User: What surface does this minibinder cover on its target, a UspA domain-containing protein from Betaproteobacteria?

Target: MKILVAVDGSKFSLHAVKYAAKLVAGLQSGPHSITLICVHDDTGLNHAKSFVGKAAVADYLREVCEKELKPARKLLEAAGIRHDMVERTGHVAKEILDCAGKGKFDLVVLGSKGRGAIADLLIGSVAQRVLAAARQPVLLVK

Starting binder: SVSFDADTFDFDDLDEEEFRTDPKMQKIYNDPEMLSEFISYFKKRNPDVPEKEYDKYQKLFIYKVVKIQEARQ

Backbone model:
Amino acid sequence: MKILVAVDGSKFSLHAVKYAAKLVAGLQSGPHSITLICVHDDTGLNHAKSFVGKAAVADYLREVCEKELKPARKLLEAAGIRHDMVERTGHVAKEILDCAGKGKFDLVVLGSKGRGAIADLLIGSVAQRVLAAARQPVLLVK
Amino acid sequence: SVSFDADTFDFDDLDEEEFRTDPKMQKIYNDPEMLSEFISYFKKRNPDVPEKEYDKYQKLFIYKVVKIQEARQ
């Protein structure tokens, strides 16, 4: 079973990773794996891009993404779960959906909310967009 | 989801003397449109960080992206 889990450094996404690890640990024999995906939207950094170029901004966001993936990676390593990581730049929901389809994932796992979530929202905008368009089952973790 | 968490900033990476004397870093730091853009981008992602601390995060951001650009050349 191939599981895609979205990570944004929030506690919600880390709960999603932990739950996906619990699911995999409860499965019977066979190759199971978790792929962590981290997506950065760079549309709000146009002046930074004009000063240092698009590539330098993208490399910076990749470095930040690797730091955000670190707690999730440590969790999966400690659980002995086979995993890898994918880093993307672009529209968050679109990149998650593209990765899920092209990678032939069986399940997409998300936190119900992301970083900067408003307390009175039940489901964040990324989760809503992924739910609306995904062909795979989607699991939202509170 | 956007990854600009204040916790990913390592202030030991900032050489303050280099920042203060580098013409490109200072040009970016003194650009009011860049300041406005950084505040908008950072605040959305870090609502719990006090605004009085934004300046040190902006300096580190500028330092890091300039150093990355230089390494690519």

Model: It mainly covers a helical stretch of the target, from H47 and F51 to Y60 and V64, along with the loops holding G44 and R115. The structures and binding changes discussed here come from computation, not laboratory measurement.

User: With the starting binder as the template, meaning the best design so far, what does M34S/R72K do?

Model: Binder M34, in helix 3, rests against target H47 and A48, while R72, in helix 4, touches target A55 and forms a salt bridge with D59. Predicted binding is essentially unchanged, so the template stays. The pose shifts and the small serine only grazes the target, but lysine preserves the charge and both of arginine's contacts.

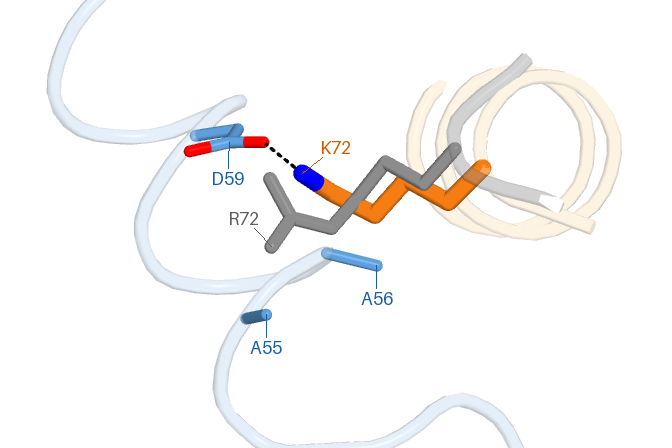
R72K near target A55, A56 and D59, with the old side chain gray, the new one orange and target residues blue. Throughout, dashed lines are the polar contacts of just the one model drawn; only those that persist from model to model count as bonds in the text.

User: What about E33D?

Model: Binder E33, in helix 3, lies against target H47. The edit is computed to be neutral and is not kept. Aspartate still reaches H47, so the extra length seems unnecessary.

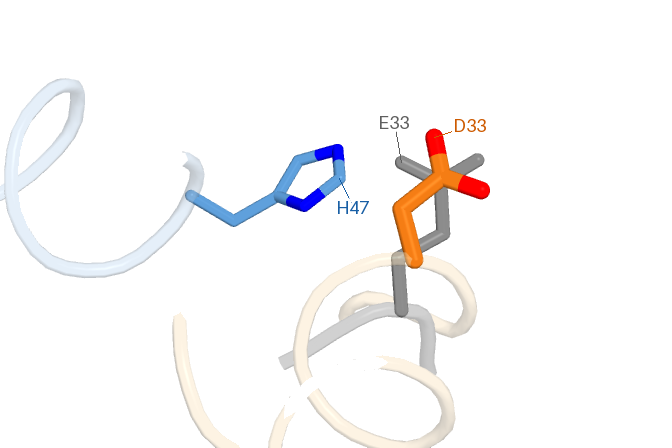
E33D beside target H47.

User: And F4I?

Model: F4, in a binder loop, only brushes target E68. The result is a large predicted loss, with no reliable pose. So faint a contact doesn't explain this, though the aromatic ring may help shape the loop.

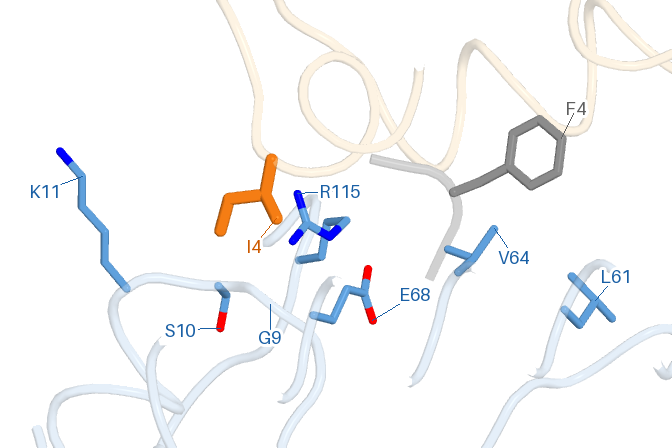
F4I laid onto the template's pose, near target K11, E68 and R115.

User: How does V2S/R72S fare?

Model: Binder loop residue V2 has no lasting target contact, and R72 pairs with target D59. This trial is predicted to improve binding and becomes the template. Neither serine holds on to the target, but binder R45 gains a salt bridge with target E68, plus packing and a backbone hydrogen bond with R115. These may outweigh the lost contacts, though neither edit can be credited alone.

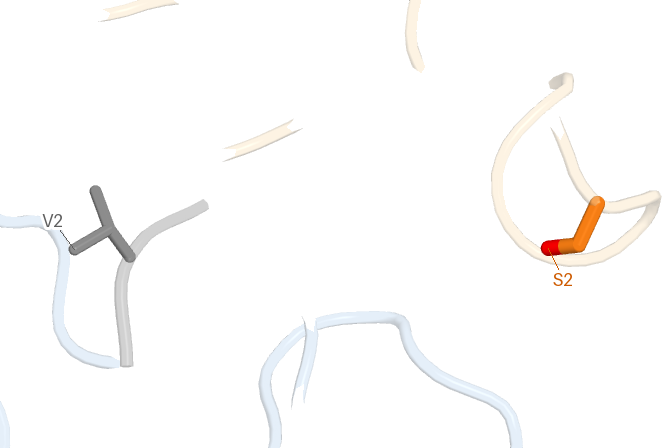
V2S with the old binder laid onto the new pose and no target residue close enough to draw.

User: What happens with Y41H?

Model: Binder Y41, in helix 3, sits against target L45. The edit is computed to be strongly unfavorable. Histidine meets target T43 and G44 instead, the pose shifts, and binder R45 loses its bonds to target E68 and R115. The larger, less polar ring probably suits the leucine better.

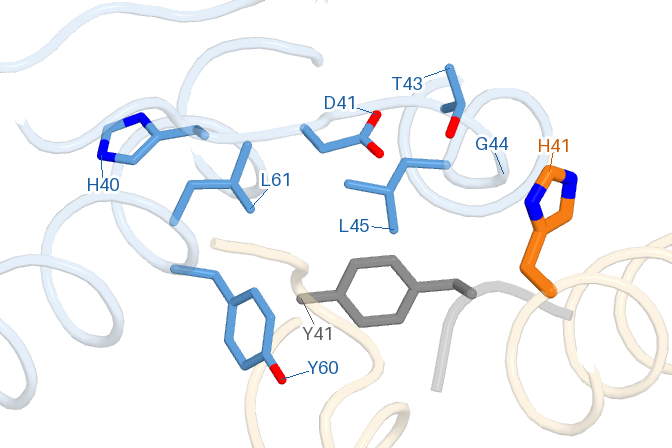
Y41H among target T43, G44 and L45.

User: And D5E/Y41E?

Model: In this template, binder loop residue D5 has no consistent partner, while Y41 touches target L45. The pair is predicted to impair binding severely, and no dependable pose emerges. A charge beside leucine is a plausible cause, in line with Y41H, but D5E may contribute.

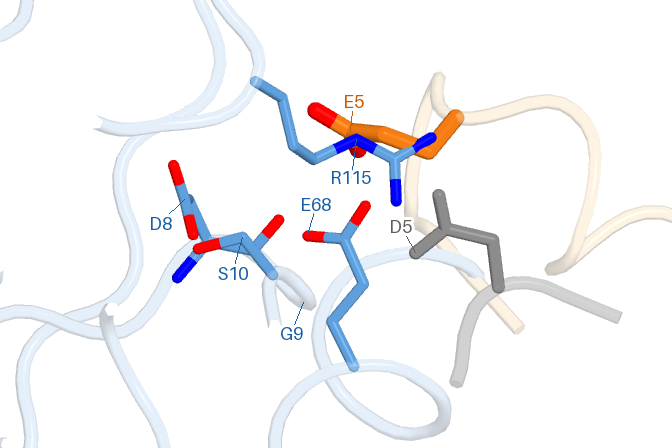
D5E laid onto the template's pose, near target S10, E68 and R115.

User: What does E37Q do?

Model: Binder E37, in helix 3, nestles against target G44 through H47 and hydrogen-bonds to the backbone of N46, H47 and A48. There is no appreciable predicted change, and the template stands. Glutamine keeps the bonds to N46 and H47, suggesting that a neutral hydrogen-bonding group can serve here.

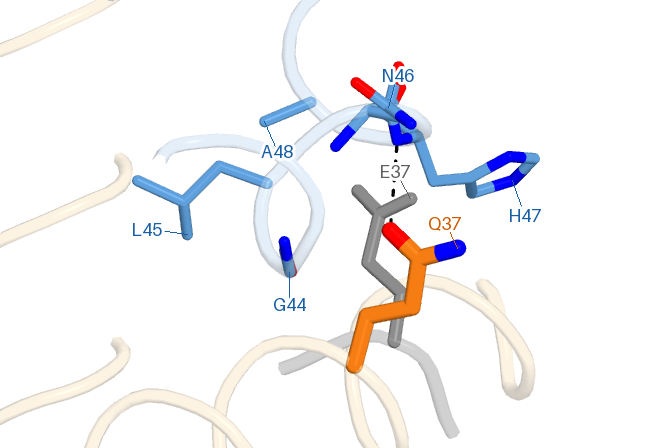
E37Q beside target G44 through A48.

User: What about K24I/R45M?

Model: Binder K24, in helix 2, hydrogen-bonds to the backbone of target F51. R45, in helix 3, engages target H40, E68 and R115, despite sharing the last one's charge. The trial gives a predicted loss. The pose shifts, isoleucine makes no stable contact, and methionine barely reaches R115. Both edits remove polar bonds, so either could be responsible.

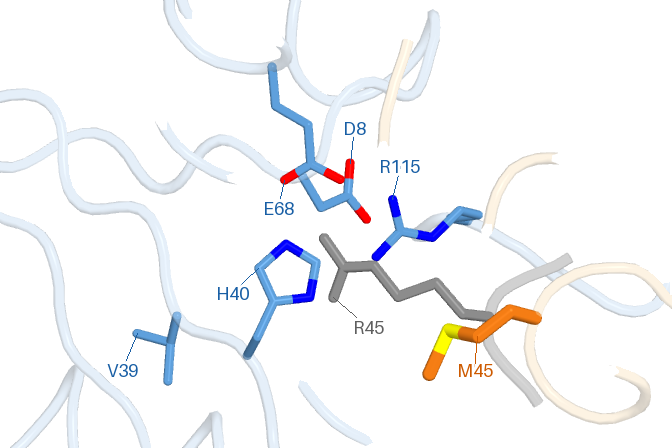
R45M near target H40, E68 and R115.

User: And M34L/R45D?

Model: Binder M34 leans on target H47 and A48, and R45 has its salt bridge with target E68. This combination is computed to be highly unfavorable and yields no trustworthy pose. Aspartate would put a negative charge near E68, a likely penalty, although the leucine's share is unknown.

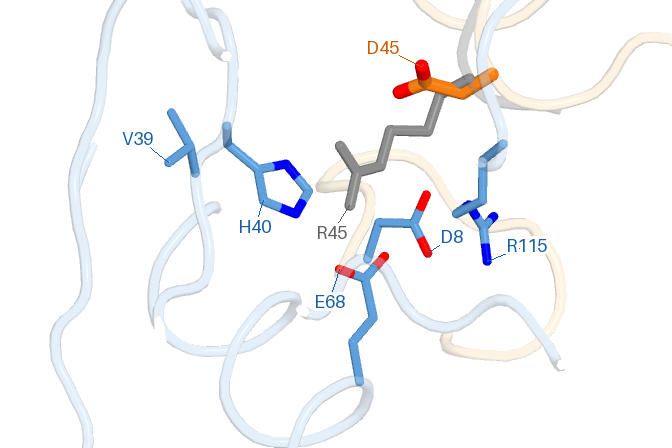
R45D laid onto the template's pose, near target H40, E68 and R115.

User: How about I28L/E37M?

Model: Binder I28, in helix 2, contacts target F51, and E37 bonds to the target backbone at N46 through A48. A large predicted loss follows. The binder sits differently, with leucine on target H47 and methionine against L45, A48, V52 and Y60. Methionine is a poor hydrogen-bond partner, which may explain the move, but I28L is not tested alone.

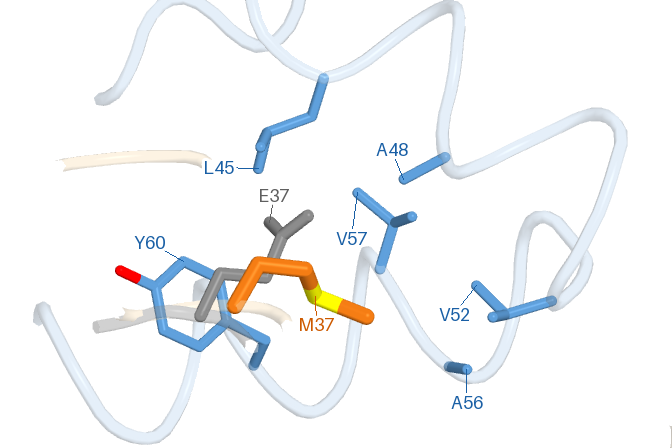
E37M near target L45, A48, V52 and Y60, with the old binder laid onto the new pose.

User: What does P47N do?

Model: P47, in the binder loop after helix 3, skims target R115 and G116. The edit is computed to be favorable and joins V2S/R72S in the template. Asparagine settles against G116, perhaps because removing proline's ring lets the loop fit more closely.

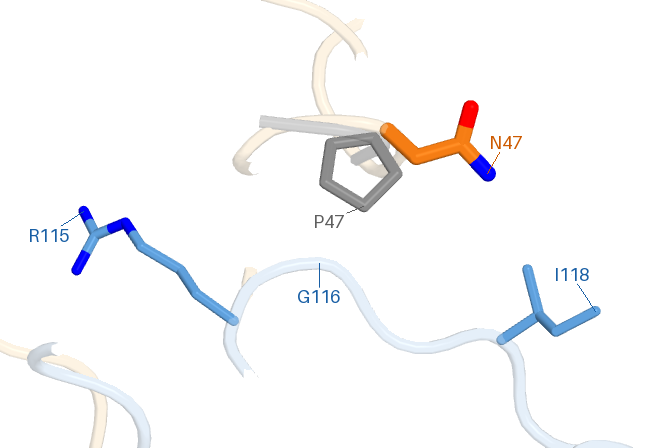
P47N beside target R115, G116 and I118.

User: And D5S/K27F?

Model: Binder D5 now touches target S10 and hydrogen-bonds to the backbone of K11, while K27, in helix 2, lies on target F51. Predicted binding stays about level, so neither edit is kept. Serine only grazes target R115, and phenylalanine retains the F51 contact. Both positions may be tolerant, or the effects may cancel.

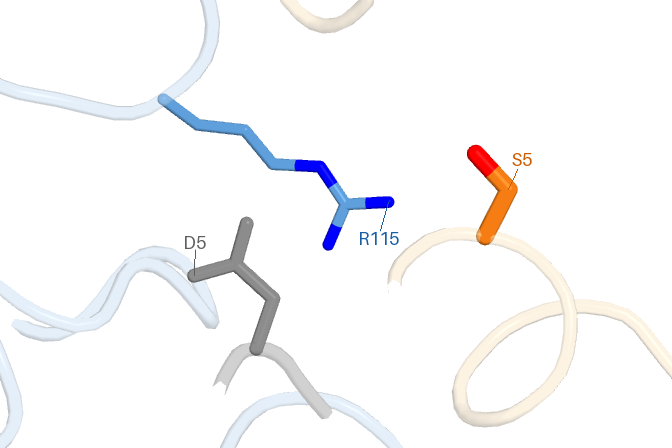
D5S near target R115, with the old binder laid onto the new pose.

User: What about E37F?

Model: Binder E37 still bonds to the backbone of target N46, H47 and A48. The swap is predicted to impair binding greatly. In a different pose, the ring lies among target L45, A48, V52, V57 and Y60. That hydrophobic packing apparently cannot replace the hydrogen bonds.

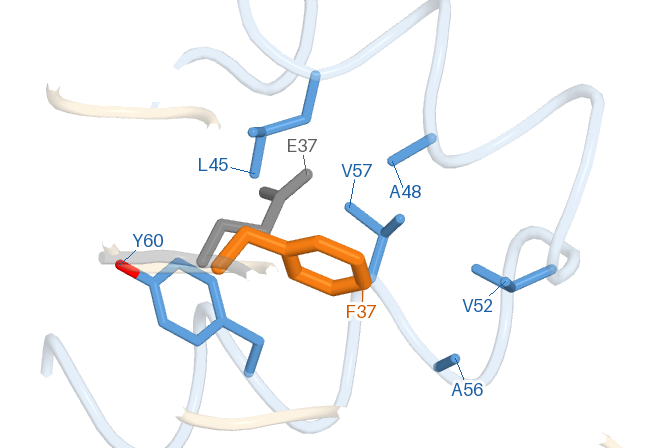
E37F near target L45, V52 and Y60, with the old binder laid onto the new pose.

User: And E37I?

Model: This replaces the same glutamate, which meets the target where the helix begins at N46. The predicted loss is large, and no pose is reliable. Backbone NH groups at a helix's start generally need acceptors, and isoleucine's side chain offers none.

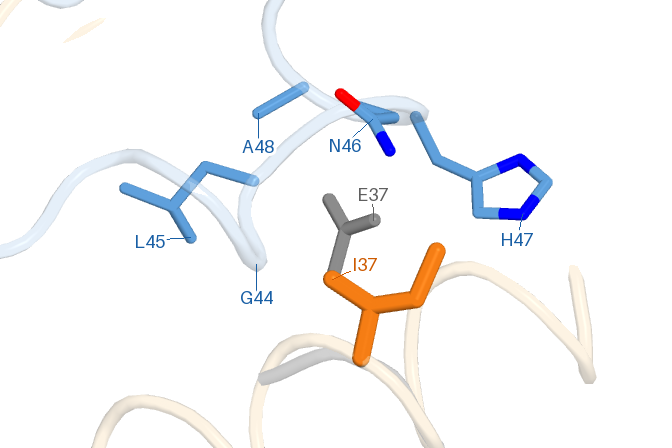
E37I laid onto the template's pose, beside target G44 through A48.

User: How does M34V fare?

Model: Binder M34 covers target H47 and A48. The edit is computed to be unfavorable. Valine touches H47 and F51 instead, and binder R45 loses its hydrogen bond to target H40 and its packing on R115. Since serine is tolerated alongside R72K, branching may matter more than lost size.

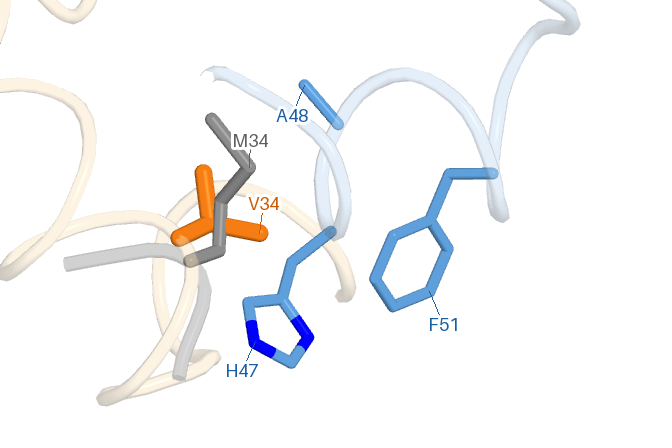
M34V beside target H47, A48 and F51.

User: What happens with E37L?

Model: Binder E37 supplies the hydrogen bonds to target N46 through A48. Leucine is predicted to impair binding sharply, leaving no convincing pose. It resembles glutamate in size, so the missing polar tip is the likely problem.

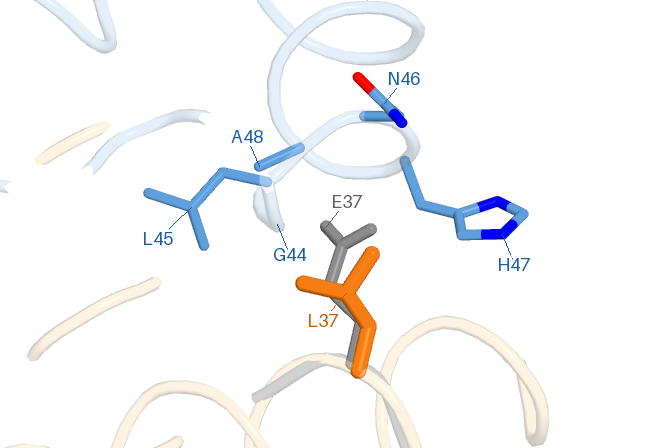
E37L laid onto the template's pose, beside target G44 through A48.

User: And K24E?

Model: Binder K24 donates a hydrogen bond to the backbone of target F51. Reversing the charge brings a large predicted loss, without a credible pose. Glutamate may be repelled by the carbonyl oxygens at that helix end. The missing bond alone seems insufficient, since M34S/R72K also loses it with little predicted effect.

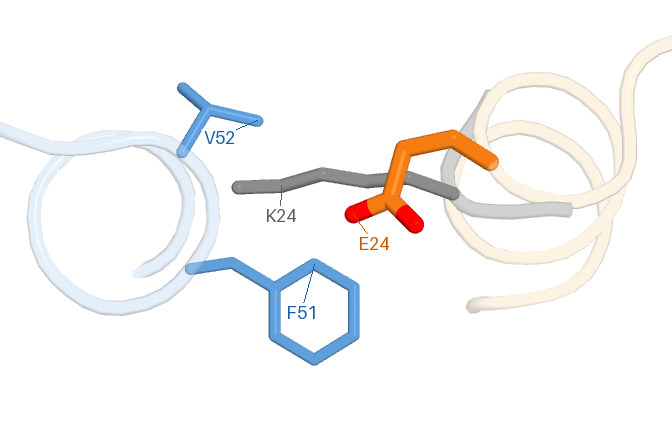
K24E near target F51 and V52.

User: Which design comes out best overall?

Model: The template carrying V2S/P47N/R72S, which has a confidently modelled interface and a large predicted gain over the start.

Final binder: SSSFDADTFDFDDLDEEEFRTDPKMQKIYNDPEMLSEFISYFKKRNNDVPEKEYDKYQKLFIYKVVKIQEASQ

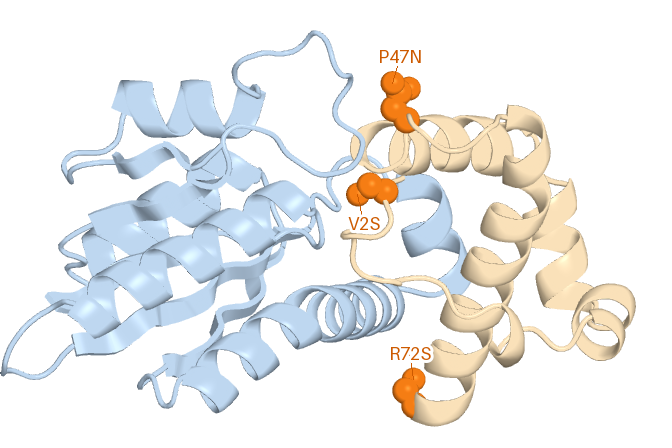
The final complex, with the target pale blue, the binder pale orange and side chains that differ from the start as orange spheres.

User: So what does this target want from a binder?

Model: The predictions favor a hydrogen-bond acceptor, glutamate or glutamine, at binder position 37, facing the backbone around target N46 and H47. They also favor tyrosine at 41 against target L45, lysine at 24 by F51, and methionine at 34 over H47 and A48. Phenylalanine is preferred at 4, where it ends up against target K11, and asparagine over proline at 47, beside G116. Arginine at 45 appears to suit target H40 and E68, though it is only changed in paired edits.

Binder F61, V65 and I68 provide hydrophobic packing around target V52 and Y60, but no trial tests them. Binder position 33 accepts either acid, and the salt bridge from position 72 looks dispensable. The predictions argue against hydrophobic side chains at 37, histidine at 41, valine at 34, isoleucine at 4, and negative charge at 24 and probably at 41 and 45.